The starting design, an antibody Fv, sat across helices and loops of a DUF4031 domain-containing protein. Every structure and binding outcome described here was computed by structure prediction, not measured.

Target: MENLTYITDKKRHLICEPYSLENLHRMAVELNINACWFHGGKYPHYDIPKRRIADIEERCKIVRPRELLQIIKDNQ

Starting design: VH: EVQLVESGPALVKPTQTLTLTCSFSGFSLDDDDVADSWIRQPPGKALEWLALIRTIDGDSYITYSSSLKTRLTISKDTSKSQVVLTMTNMDPVDTATYYCARSNPSDRSPSVEFGLWGRGTLVTVSS VL: QPVLTQPPSASGTPGQRVTISCSGSSSLLNYVGVSWYQQVPGTAPKLLIYGNNKRPSGVPDRFSGSKSATSASLAISGLQSEDEADYYCAAYDLSLNPYYVFGGGTKLTVL

This is the structural model for those sequences.
Amino acid sequence: MENLTYITDKKRHLICEPYSLENLHRMAVELNINACWFHGGKYPHYDIPKRRIADIEERCKIVRPRELLQIIKDNQ
Amino acid sequence: EVQLVESGPALVKPTQTLTLTCSFSGFSLDDDDVADSWIRQPPGKALEWLALIRTIDGDSYITYSSSLKTRLTISKDTSKSQVVLTMTNMDPVDTATYYCARSNPSDRSPSVEFGLWGRGTLVTVSS
Amino acid sequence: QPVLTQPPSASGTPGQRVTISCSGSSSLLNYVGVSWYQQVPGTAPKLLIYGNNKRPSGVPDRFSGSKSATSASLAISGLQSEDEADYYCAAYDLSLNPYYVFGGGTKLTVL
């Protein structure tokens, strides 16, 4: 399995690289994030549960919100 | 702990709109840490999921059963600790026990599971 | 339309091990944990298993779960008369328009 880089914008949005639906769901399993936090639609991502912000963010690369959105767009 | 109670009419006529309220009481987690759902069960039949709602920073994120989507509206009023389901154009086949249920998404679990259920309210749709 | 398929019934005698299957597509089951619910007639469902194989507090360890790419299984060892109930598997479909899916249910009879 390929290693994932977890990415957040510190606005509770969470994605990964390489970006794909498969890798998003794999990320959620690796981080034990409940599936109900998946945000489908045009820009798929996970939301970070409020109580999990500190422990998940310490595992993430931090980017600006515009950069997070651009990663999603570039891989659609 | 948290208790869930469904309320609404026991009898509805065909074509009418059903409104059900789920009230949450007791000490509970932050509303931003939970997901709430409505599930129904016709007498003698299987459970059928209807809708799920969660909030994040005051915004609601909602999913609906695809077959019933045009008839359903779910909303949550966190200040009242209530979740409301509206279902339009009721028909006798919609006769069922309606349950509200709560999932705790912060359980460090990659599944969606409803650990808290109301006792259910029977809604009969009849002329 | 994803479905979770369960046998409509199962049976066993006290002390036996019984399993209840839950079949689904790999697209439904690969990325999300399966939950199992017990429903005694006239009562609300009760969560038995979440995350494929985890038990909530208060659920006896004679209930266990497992999952493969297309199937999940609930096992009940040391079967007791009070285990007579309906059992449902469930999963959250992680398509771009997510929704929750219950299996059709299995009526367990303890002979």

Numbering is sequential along each chain. Antibody residues carry VH or VL; unlabelled residues are the target's.

VH aspartates faced the basic R12, K50 and R51, while VH R54 paired with D47. CDR-H3 ran along N32–C36, and the VL loops covered E22, H25 and F38.

### Mutant 1

VH V112F replaced a valine resting on A35 and C36, and VL L96R a leucine against L21 and P44. The pair was predicted to be tolerated, without gain. Phenylalanine kept C36, and arginine kept a backbone hydrogen bond to G41, which may explain the indifference.

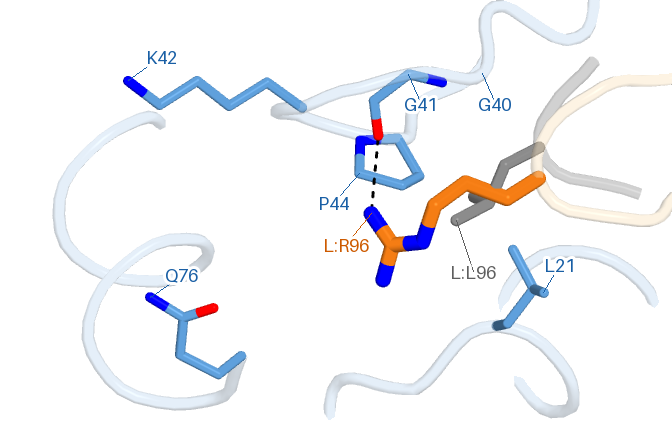
VL L96R near L21, G41 and P44, with the old side chain gray, the new orange and target residues blue. Only one of the repeated predictions is pictured each time, with dashes for its possible hydrogen bonds; the text counts only contacts that most of the models share.

### Mutant 2

VH D57N neutralized a partner of R12, VH V112A shortened the valine on A35 and C36, and VL L94I reshaped a leucine touching H25, A35 and F38. Predicted affinity held level. Asparagine still hydrogen-bonded to R12, and the reduced packing at the other sites apparently cost little overall.

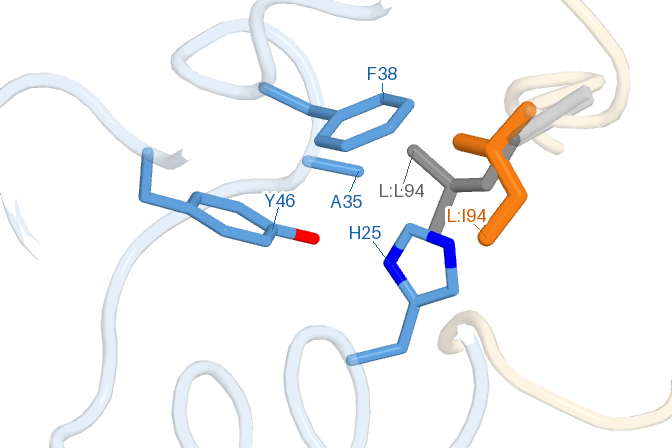
VL L94I beside H25, A35 and F38.

### Mutant 3

VH D33E lengthened an acid gripping K50 and R51, and VH P110T replaced a proline on V29. The predicted effect was positive, and this became the working design. Both new residues only grazed the target, so the benefit may have been indirect: VH D107 gained a salt bridge to R51, and VH Y61 a hydrogen bond to G40.

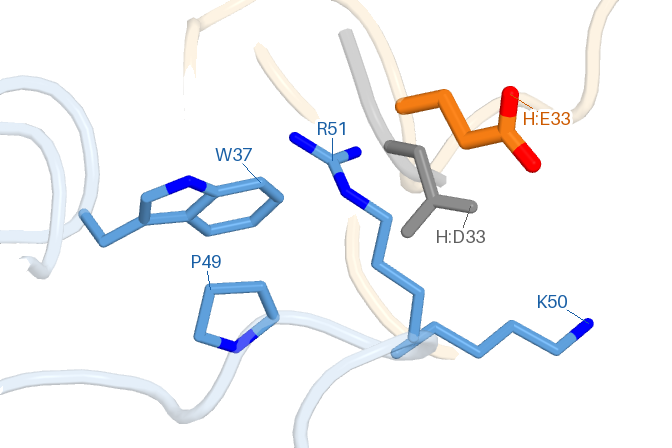
VH D33E among W37, P49, K50 and R51.

### Mutant 4

VH S106Y enlarged a serine brushing N34, while VH D107S removed an acid contacting N32, R51 and R52. Together they were predicted to be harmless, and were not kept. Tyrosine lay against P49 and R51, perhaps offsetting the lost salt bridge.

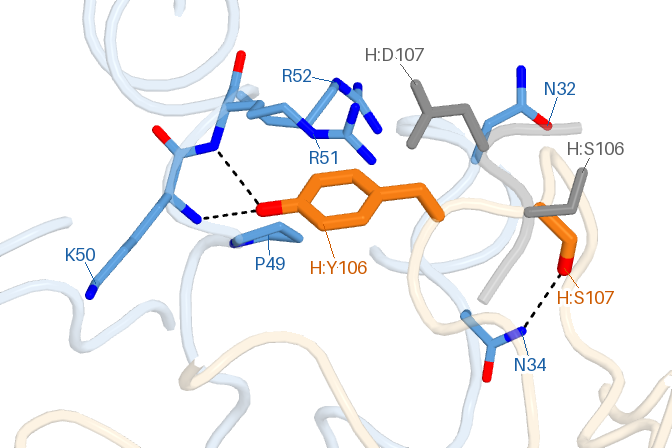
VH S106Y and VH D107S near N34, P49, R51 and R52.

### Mutant 5

VH S106Y came with VH S109V; the first serine skimmed N34 and the second bonded to it through its backbone. Predicted affinity decreased sharply. Tyrosine touched R51, VH D107 lost its bridge there, and valine bonded to the N34 backbone. These modest changes do not explain so large a drop.

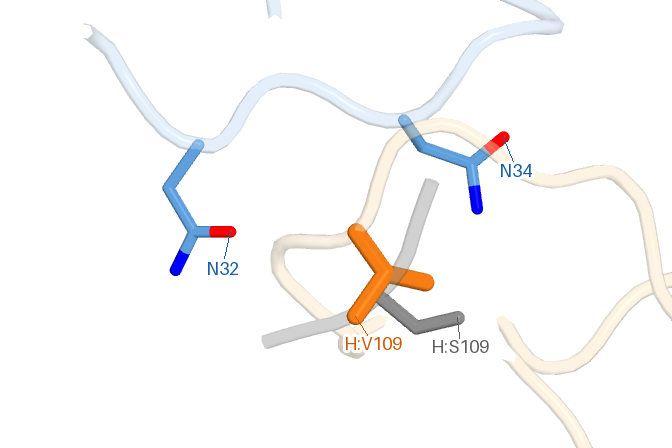
VH S109V beside N32 and N34.

### Mutant 6

VH Y61F removed a hydroxyl bonded to G40, VH D107L removed the acid paired with R51, and VL V32I enlarged a valine near A35. The set was predicted to be harmful. Isoleucine reached V29 and A35, but leucine found no lasting partner, suggesting that added packing could not repay the lost polar bonds.

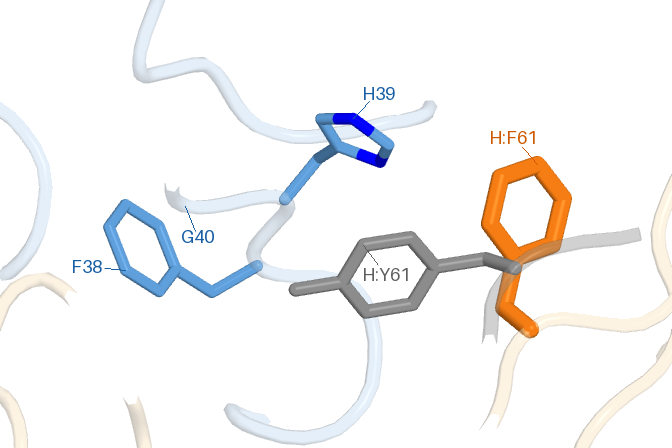
VH Y61F beside F38, H39 and G40.

### Mutant 7

VH S103L changed a serine with no stable contact, and VH S109V the serine bonded to N34. Predicted affinity was about the same, so the working design stood. Leucine reached C36, a gain possibly cancelled as VH R54 lost its bridge to D47.

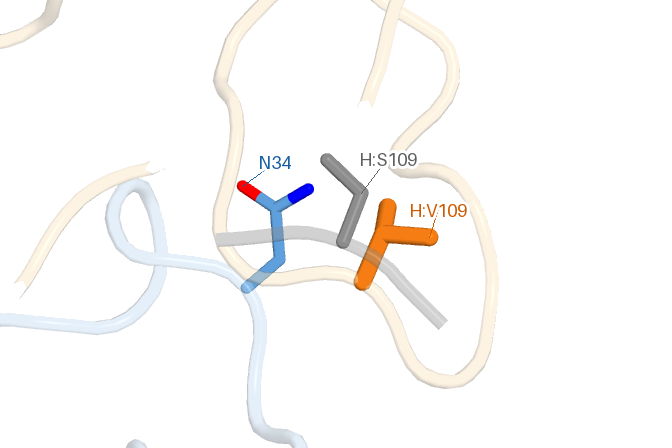
VH S109V next to N34.

### Mutant 8

VH R54K altered the arginine holding C36, W37, F38 and D47, and VH T110E put a charge near V29 and I33–A35. The predicted effect was strongly negative. Neither new residue made more than glancing contact. Lysine probably could not reproduce arginine's spread of hydrogen bonds, though the glutamate may share the blame.

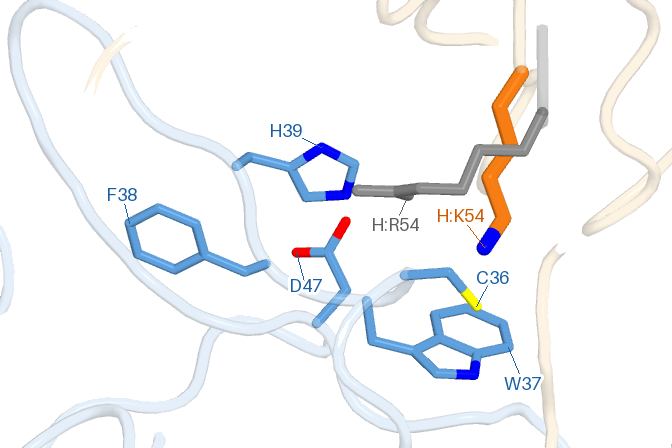
VH R54K facing C36, W37, F38 and D47.

### Mutant 9

VH S111G, VL Y92H and VL L94M changed, respectively, a serine bonded to N34, a tyrosine on A35 and the leucine touching H25, A35 and F38. They were predicted to be severely damaging. No reliable binding pose emerged, leaving the cause unresolved.

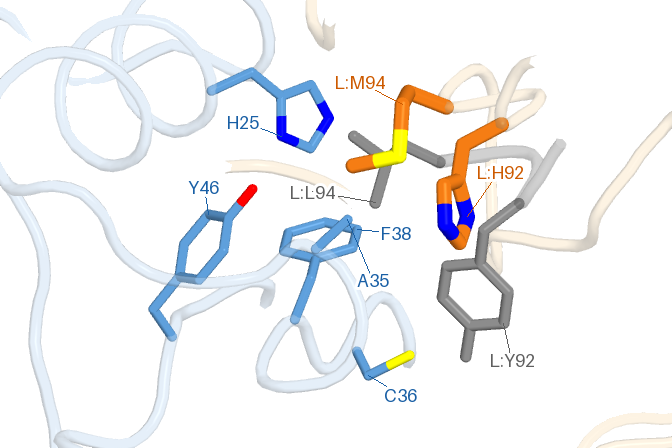
VL L94M and VL Y92H with H25, A35, C36 and F38.

### Mutant 10

VH S109M replaced the serine at N34, while VL L94I and VL P98I altered two residues resting on F38. Predicted affinity fell steeply. Methionine reached R51 and both isoleucines touched F38, but the antibody shifted. The loss of salt bridges to R12, D47 and K50 plausibly contributed.

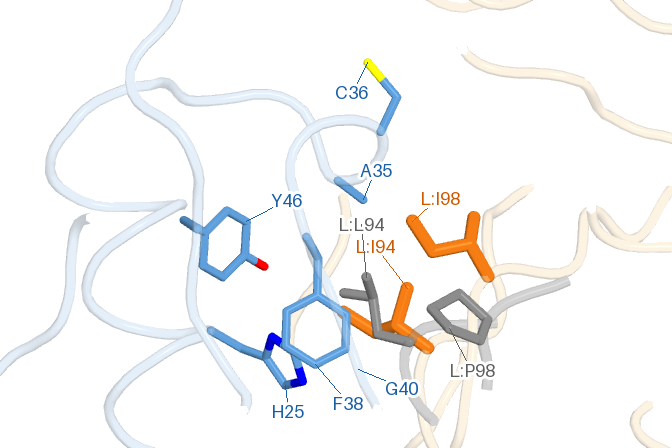
VL L94I and VL P98I around H25, C36 and F38.

### Mutant 11

VH S106R, VH T110K and VL S95L enlarged residues in light contact, the first two with N34 and the last with F38. This combination was predicted to be very harmful. None gripped the target, the pose moved, and VH R54 parted from D47. Extra positive charge may suit this basic neighbourhood poorly.

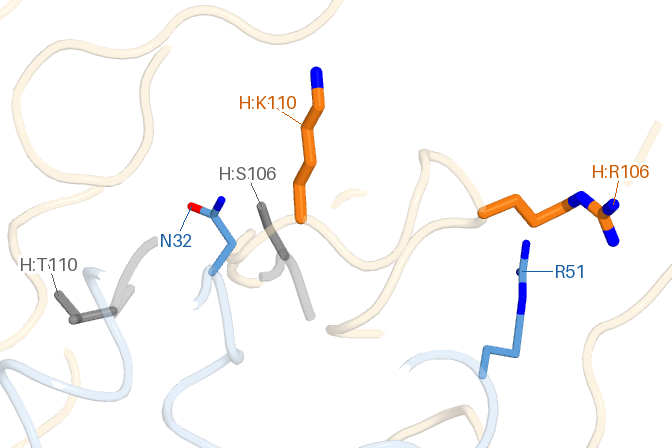
VH T110K and VH S106R near N32 and R51, with the old binder laid onto the new pose.

### Mutant 12

VL L94A trimmed the leucine on H25, A35 and F38, and VL S95G removed a side chain grazing F38. A large decrease in predicted affinity followed. Alanine kept the backbone bond to H25 but packed only against F38. Lost hydrophobic burial and a looser loop are both plausible causes.

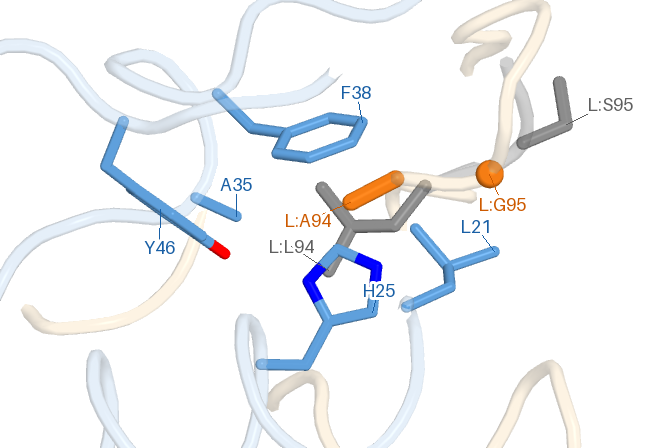
VL L94A and VL S95G near H25, A35 and F38.

### Mutant 13

VH S106Y, at the serine skimming N34, was joined by VL N30K and VL D93N, at positions without steady contacts. Predicted affinity increased, and all three mutations entered the working design. Tyrosine covered P49 and R51 and bonded to the K50 backbone, while lysine formed a salt bridge with E22. Either could have helped; VL N93 still had no partner.

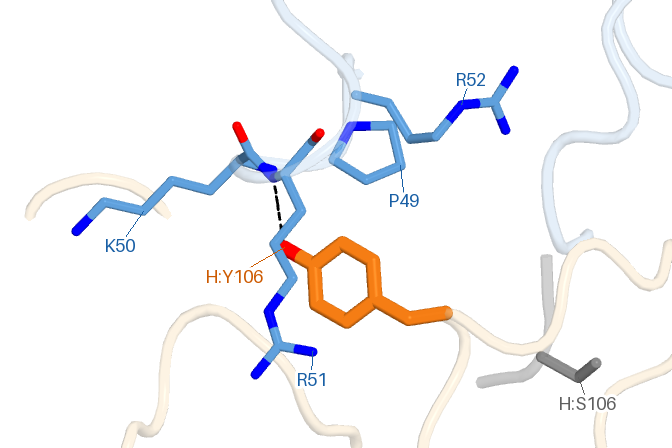
VH S106Y alongside P49, K50, R51 and R52.

### Mutant 14

VH S103L and VH S109V returned, again replacing an unengaged serine and one bonded to N34. This time they were predicted to be advantageous, and were carried forward. Leucine met C36 and valine kept the backbone bond. Unlike in mutant 7, the bridge from VH R54 to D47 survived, which may account for the difference.

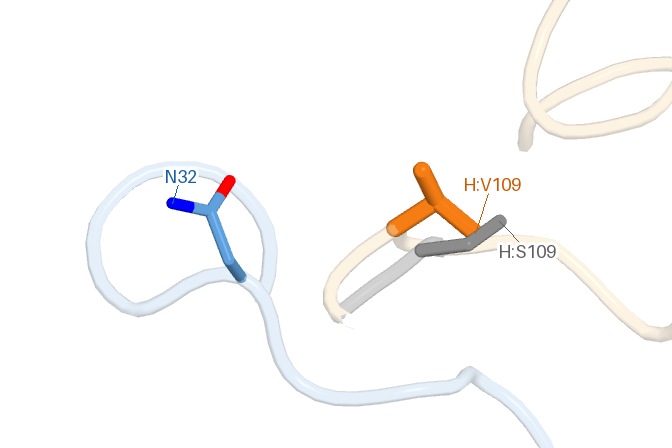
VH S109V near N32.

### Mutant 15

VH R54F, VH D57W and VL K30W put aromatic rings in place of the partners of D47, R12 and E22. The predicted effect was heavily negative. Both VH rings found packing and the VL tryptophan found none, apparently a poor exchange for the salt bridges.

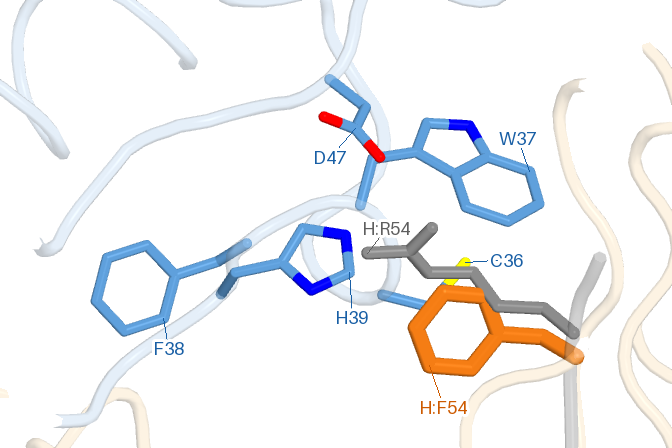
VH R54F among C36, W37, H39 and D47.

### Mutant 16

VL Y31K replaced a tyrosine spanning E22, H25, R26 and V29, and VL S95G the serine near F38. Predicted affinity decreased. The new lysine touched only H25, and VL K30 lost E22, suggesting that a broad ring fitted this helix better.

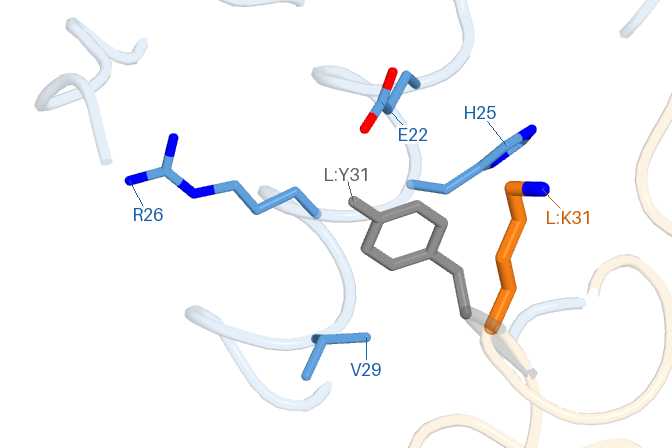
VL Y31K against E22, H25, R26 and V29.

### Mutant 17

VH R54E reversed the charge facing D47, VH V112I enlarged the valine on A35 and C36, and VL S95N changed the serine near F38. The trio was predicted to be highly damaging. The latter two positions kept their contacts, whereas glutamate retained only C36, so losing and perhaps repelling D47 seems the likeliest cause.

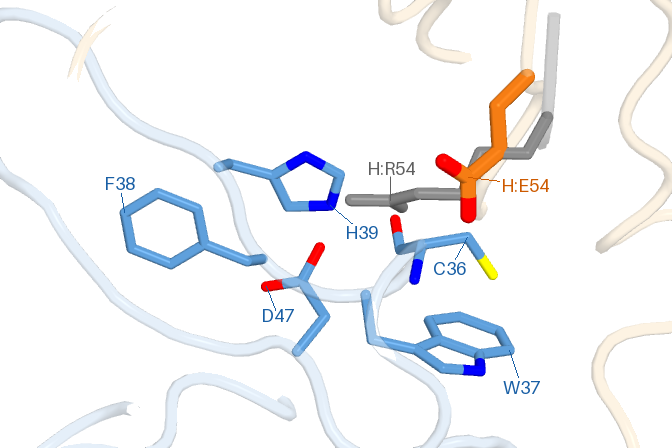
VH R54E near C36, W37 and D47.

### The final design

Mutant 14 was the best overall, with a confidently modelled interface and predicted binding far better than at the start. It carried VH D33E, VH S103L, VH S106Y, VH S109V, VH P110T, VL N30K and VL D93N.

Final design: VH: EVQLVESGPALVKPTQTLTLTCSFSGFSLDDDEVADSWIRQPPGKALEWLALIRTIDGDSYITYSSSLKTRLTISKDTSKSQVVLTMTNMDPVDTATYYCARLNPYDRVTSVEFGLWGRGTLVTVSS VL: QPVLTQPPSASGTPGQRVTISCSGSSSLLKYVGVSWYQQVPGTAPKLLIYGNNKRPSGVPDRFSGSKSATSASLAISGLQSEDEADYYCAAYNLSLNPYYVFGGGTKLTVL

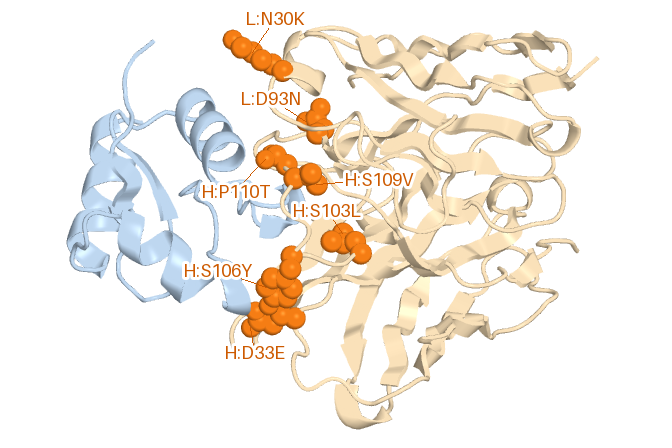
The final complex, with the target pale blue, the binder pale orange and side chains that differ from the start as orange spheres.

### What the target wants

At the centre, the predictions favored arginine at VH 54, lying on C36 and W37 and pairing with D47. Nonpolar VH L103 and VH V112 covered C36, while the CDR-H3 backbone bonded to N34 and A35.

On one flank they favored acids at VH 33 and VH 57 facing R12, though asparagine was tolerated at the latter, with VH Y106 over P49–R51. On the other they favored VL K30 beside E22, the VL Y31 ring along the helix, and a bulky aliphatic residue at VL 94 against H25.

The changes to avoid, each tested only alongside others, were replacing VH R54, charging VH 110, shrinking VL L94, removing the VL Y31 ring and trading salt bridges for aromatic bulk. Context mattered: VH S106Y and VH S109V were predicted to be very harmful as a pair on an earlier background, yet both belonged to the final design.